Substitutions in a minibinder against bacterial acyl carrier protein

A methionine, exposed on a helix among acidic side chains, marked the binding site on the target, a bacterial acyl carrier protein. The binder was a 73-residue minibinder that laid two helices against this surface. Every statement about binding here rests on the assessment of predicted structures, so structures and outcomes alike were computed rather than measured.

Target sequence: MVLEKIKKIVVEQLGVEEEEVSMESSFIDDLGADSLDIVELIMALEEEFDIEIPDDEAEKISTVNDVVEYVKNNS

Starting binder sequence: DSEDERRRRRRRLRRRLESQIRSLIRFIRRVRAELRENGVDEEDIEAFDAAMMAAVRSLLRIVREALRAAAQQ

In the starting model, the binder's E18, I21, R22 and L60 gathered around that methionine, the target's M43. Other binder side chains covered the target's L36 and V39, while arginines reached the surrounding carboxylates. Each step made one substitution in the baseline, meaning the best design so far, and was compared with it.

1. The first substitution was R to K at position 22, in helix 1. The arginine lay against the target's M43, hydrogen bonded to its backbone and formed a salt bridge with E47. Introduced into the baseline, lysine produced no net change in predicted binding and was not kept. It preserved the packing and the salt bridge but not the hydrogen bond, which suggested that this bond was dispensable.

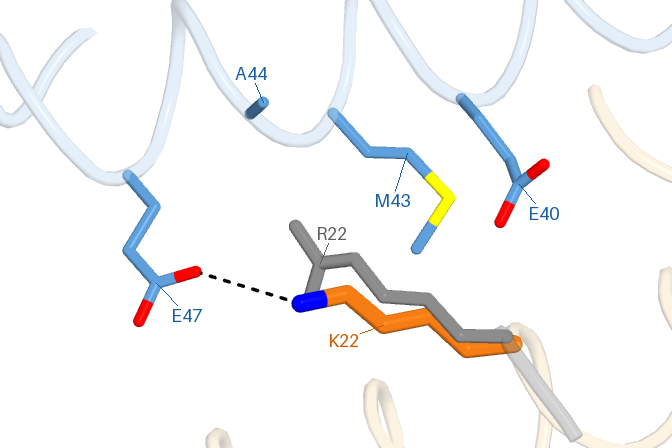
R to K at position 22 near the target's M43 and E47, with the old side chain gray, the new one orange and target residues blue. Here and below, any dashes link polar atoms that lie close in one sampled model; the discussion ignores those that don't recur across predictions.

2. Next came R to K at position 57, in helix 2. The arginine touched the target's V39, paired with D55 and hydrogen bonded to the backbone of I53. The predicted outcome for engagement of the target was a loss, so arginine stayed. Lysine retained only the V39 contact, and nonpolar packing shifted around the target's L36 and M43. The shorter side chain may have bridged this stretch less well, although the wider rearrangement could also have contributed.

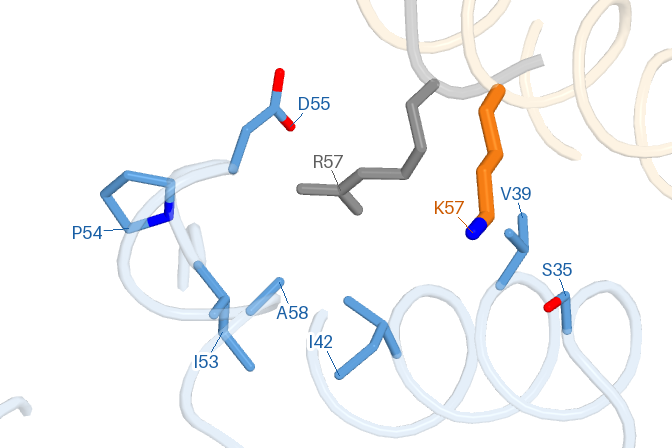
R to K at position 57, with the target's V39, I53 and D55.

3. This step tried V to I at position 56, where the helix 2 valine rested on the target's V39. The prediction flagged an affinity gain, and this design became the baseline. Isoleucine still met V39, while the binder's M53 reached the target's L36 and its R64 bonded to the backbone of I53. However, the binder's I28 left L36, and R57 lost its polar contacts. The extra carbon may have improved the nonpolar fit, but these mixed changes gave no single explanation.

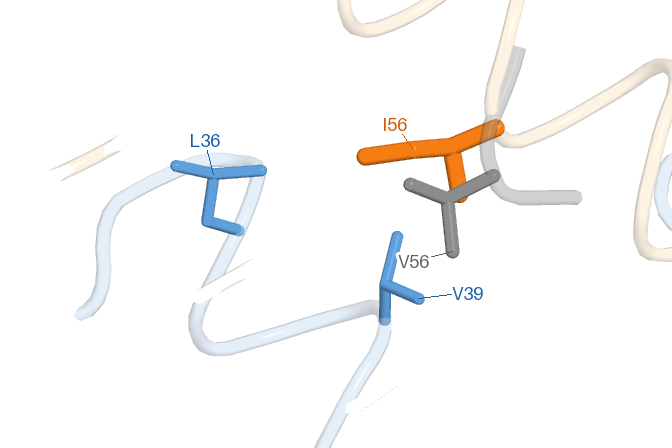
V to I at position 56, with the target's L36 and V39.

4. The substitution E to D at position 42 shortened a helix 2 glutamate that had no stable contact with the target. Placed in the baseline, it left predicted binding about the same and was set aside. Aspartate made no lasting contact either, and it preserved the charge.

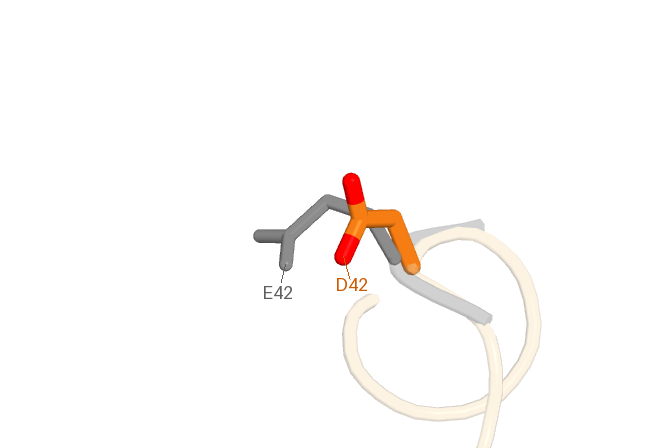
E to D at position 42, with no target residue close enough to be drawn.

5. Next was E to Y at position 18, in helix 1. The glutamate leaned on the target's M43, with its negative charge close to those of E46 and E47. The computed outcome was a large improvement in binding, and the tyrosine design became the baseline. Y18 packed against all of these residues and hydrogen bonded to E46. The binder's R15 lost a salt bridge to E47, and its I25 and I56 came away from V39. The gain probably combined relief of charge repulsion with a broad ring covering the methionine and the glutamates' carbon chains.

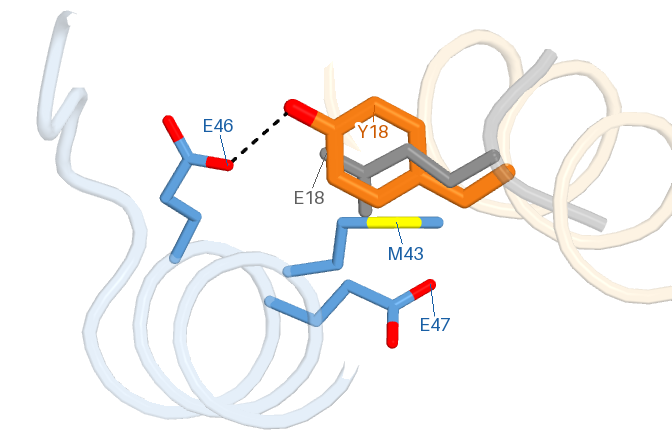
E to Y at position 18, with the target's M43, E46 and E47.

6. The substitution R to K at position 15 altered a helix 1 residue that now only grazed the target's E47. The prediction indicated no real effect on affinity, and the baseline stood. Lysine was just as marginal a contact, and small losses at the binder's R14 and R22 carried no evident cost.

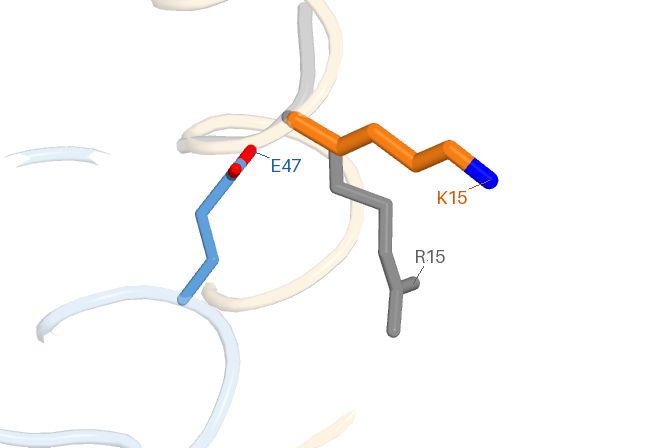
R to K at position 15, with the target's E47.

7. This step made R to Q at position 29, in helix 1. The arginine formed salt bridges with the target's D34 and D37 and lay across L36. Introduced into the baseline, glutamine lowered predicted binding and was dropped. It offered only a hydrogen bond to D37, and a new salt bridge from the binder's R26 to E40 did not make up the difference. A short, neutral side chain apparently could not replace one that both complemented the aspartates and covered the leucine.

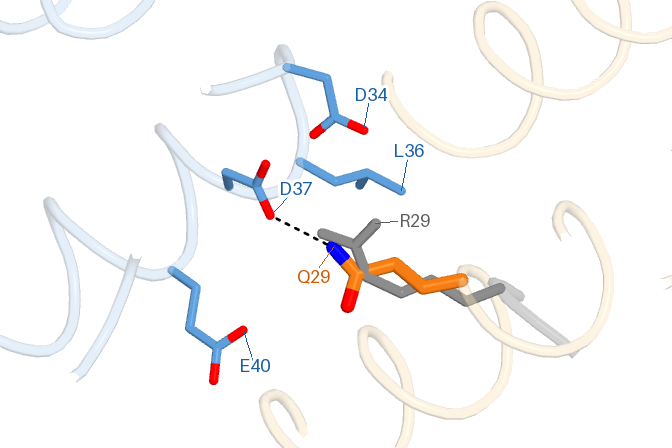
R to Q at position 29, with the target's D34, L36, D37 and E40.

8. The substitution Y to F at position 18 removed the hydroxyl from the ring that covered the target's M43, E46 and E47 and bonded to E46. Predicted engagement was essentially unchanged, and tyrosine remained. Phenylalanine kept the packing without the hydrogen bond, implying that the hydroxyl contributed little.

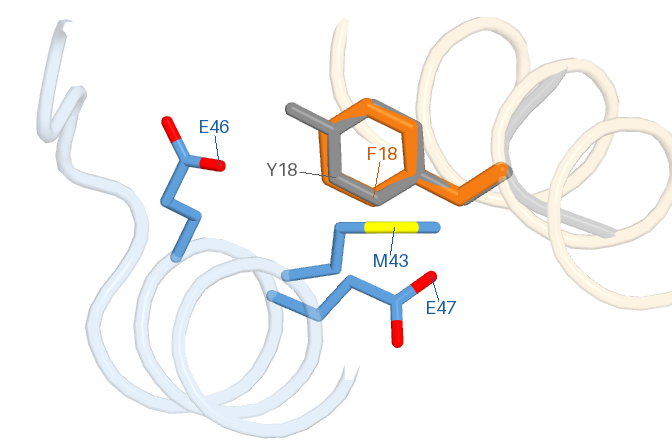
Y to F at position 18, with the target's M43, E46 and E47.

9. Next came V to T at position 31, a helix 1 site with no persistent target contact. The model registered no appreciable shift in affinity, so valine was retained. Threonine, similar in shape but more polar, also stayed clear of the target.

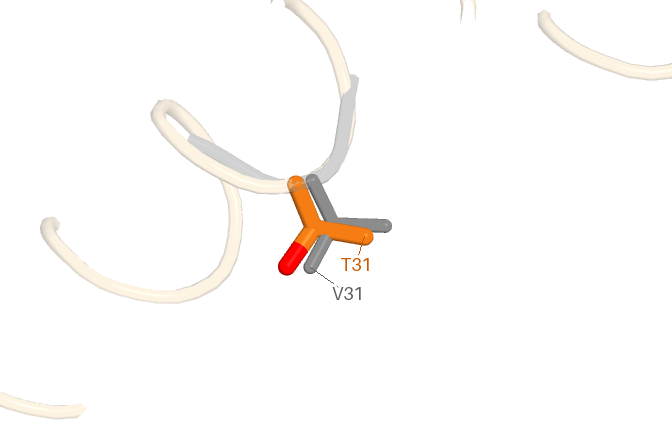
V to T at position 31, with no target residue close enough to be drawn.

10. This step tried Y to M at position 18, again replacing the ring that spanned the target's M43, E46 and E47. In the baseline, methionine produced a large loss in predicted binding and was discarded. It touched only M43. The binder's R15 regained E47, but its R10 lost D50 and its R14 lost contacts with E47 and I51. Being uncharged and nonpolar was apparently insufficient, since a flexible chain could not cover the surface that either ring had.

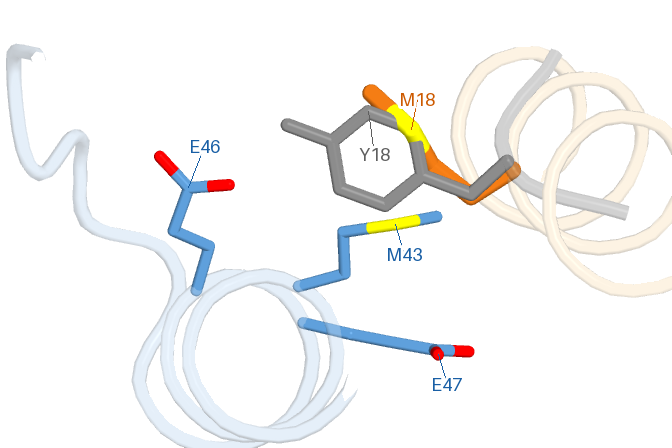
Y to M at position 18, with the target's M43, E46 and E47.

11. The substitution R to Y at position 22 replaced the arginine that lay on the target's M43 and paired with E47. The computed outcome was no change in engagement, and the baseline held. Tyrosine packed on E40 and M43 and hydrogen bonded to E47 and the backbone of A44. These contacts may have offset the lost salt bridge. Arginine, lysine and tyrosine all reached M43 and E47, which could explain the tolerance here.

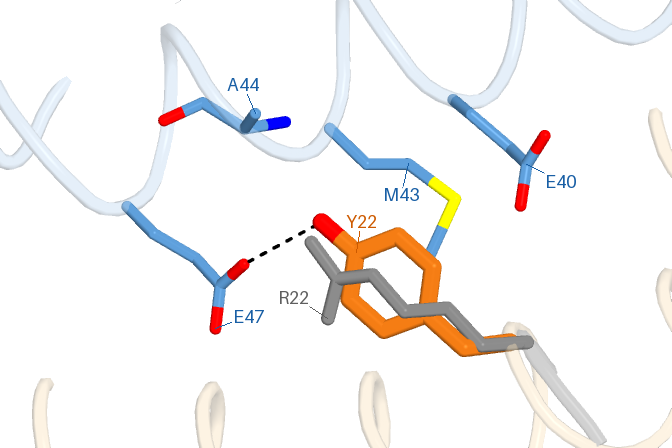
R to Y at position 22, with the target's E40, M43, A44 and E47.

12. Next was R to L at position 64, in helix 2. The arginine formed salt bridges with the target's E46 and D55, rested against E52 and P54, and bonded to the backbone of I53. The prediction flagged an affinity loss, and leucine was not adopted. It touched only E52, presumably lacking the reach, charge and hydrogen bond donors needed to engage this loop and the acids on either side.

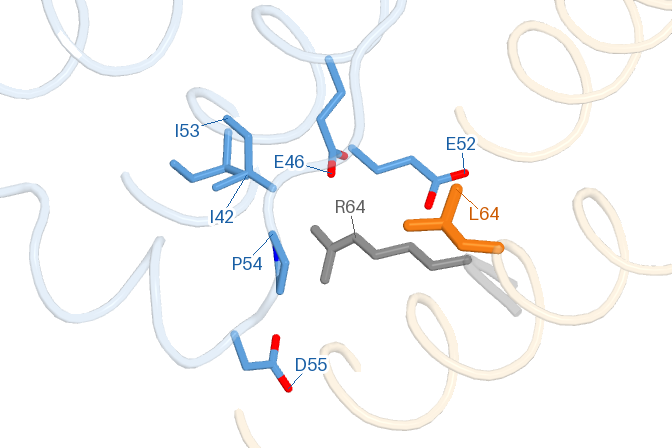
R to L at position 64, with the target's E46, E52, I53, P54 and D55.

13. This step made R to H at position 10, where the helix 1 arginine paired with the target's D50. Introduced into the baseline, histidine made no net difference to predicted binding and was not carried forward. It scarcely reached D50, while contact with the target's V39 passed from the binder's M53 to I56. This peripheral salt bridge seemed to be worth little.

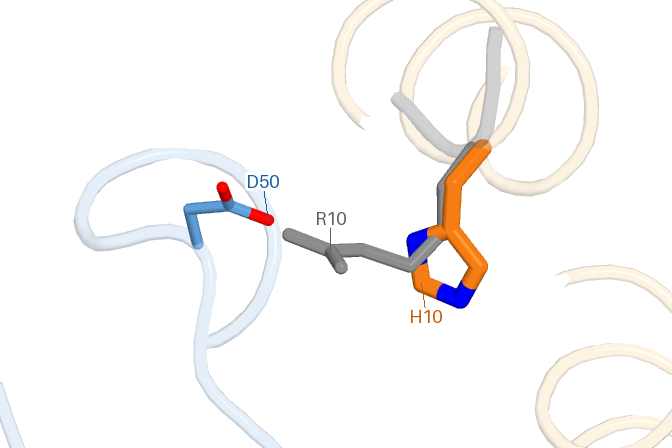
R to H at position 10, with the target's D50.

14. The substitution R to K at position 68 changed a helix 2 arginine that both packed against and paired with the target's E52. Modelled engagement came out about the same, so arginine stayed. Lysine gave up the packing but kept the salt bridge, suggesting that either positive side chain could serve.

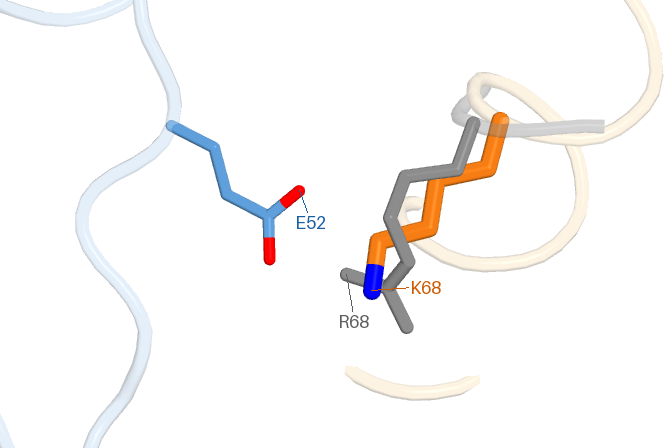
R to K at position 68, with the target's E52.

15. Next came D to E at position 4, near the start of helix 1 and without a regular partner on the target. The prediction marked it as neutral for affinity, and the baseline was unchanged. Glutamate found no partner either. The binder's R14 lost its bond to the target's I51 backbone, as in several other neutral steps, so that bond was probably unimportant.

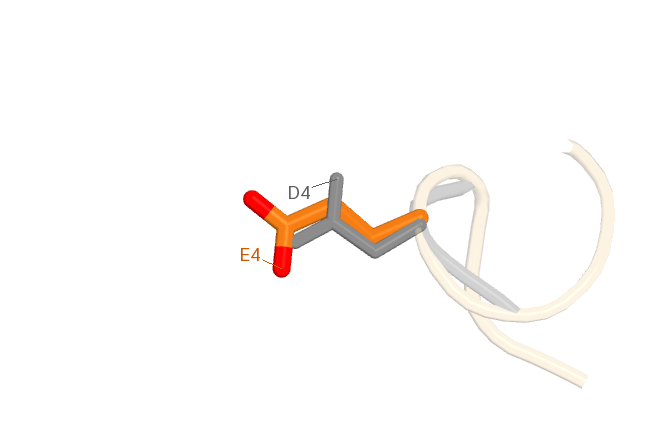
D to E at position 4, with no target residue close enough to be drawn.

16. This step tried Y to K at position 18, putting a positive charge where the ring met the target's M43, E46 and E47. Placed in the baseline, lysine caused a large drop in predicted binding and was rejected. It formed a salt bridge with E46 and touched M43 and E47, but the binder's R10 and R14 lost the same contacts as with methionine. Even beside these acids, a complementary charge apparently could not stand in for a flat, rigid ring.

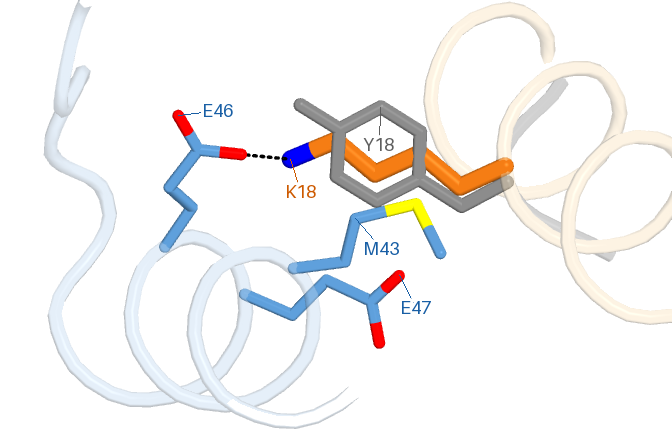
Y to K at position 18, with the target's M43, E46 and E47.

17. The substitution R to M at position 14 replaced a helix 1 arginine that lay on the target's E47, paired with D50 and bonded to the backbone of I51. The predicted outcome for engagement was no change, and arginine remained. Methionine kept only the E47 packing, while the binder's R11 gained a hydrogen bond to the E47 backbone. The polar contacts of R14 thus appeared replaceable.

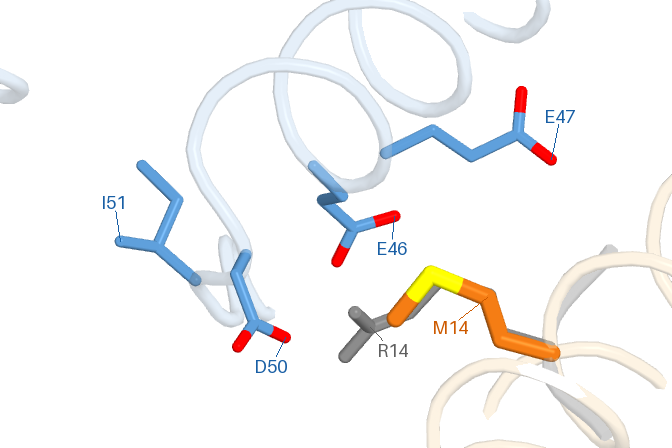
R to M at position 14, with the target's E47, D50 and I51.

The best design was the one from step 5, carrying V to I at position 56 and E to Y at position 18. It was predicted to bind far better than the starting design, and its interface was modelled with confidence.

Final binder sequence: DSEDERRRRRRRLRRRLYSQIRSLIRFIRRVRAELRENGVDEEDIEAFDAAMMAAIRSLLRIVREALRAAAQQ

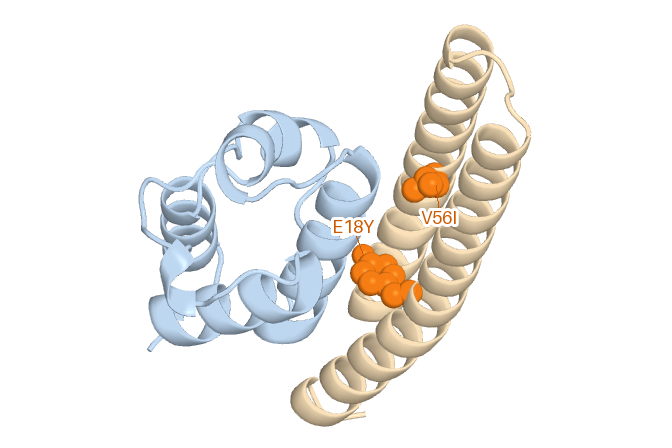
The final complex, with the target pale blue, the binder pale orange and the side chains that differ from the start as orange spheres.

Above all, the predictions favored an aromatic ring at binder position 18, lying across the target's M43, E46 and E47. Tyrosine and phenylalanine served about equally, whereas glutamate, methionine and lysine fared far worse. They also favored isoleucine over valine at position 56, although its direct contact with the target's V39 did not persist in the final model. The binder's I21, I25, M53 and L60 covered the target's nonpolar patch but were never varied.

Around that patch, the predictions favored arginine at binder position 29 for the target's D34 and D37, at 57 for D55, and at 64 for E46, D55 and the intervening loop. Binder positions 10, 14, 15, 22 and 68 tolerated the alternatives tried, as did the noncontacting positions 4, 31 and 42. The changes to avoid, on this computed evidence, were removing the ring at position 18 and shortening or neutralizing the arginines at 29, 57 and 64.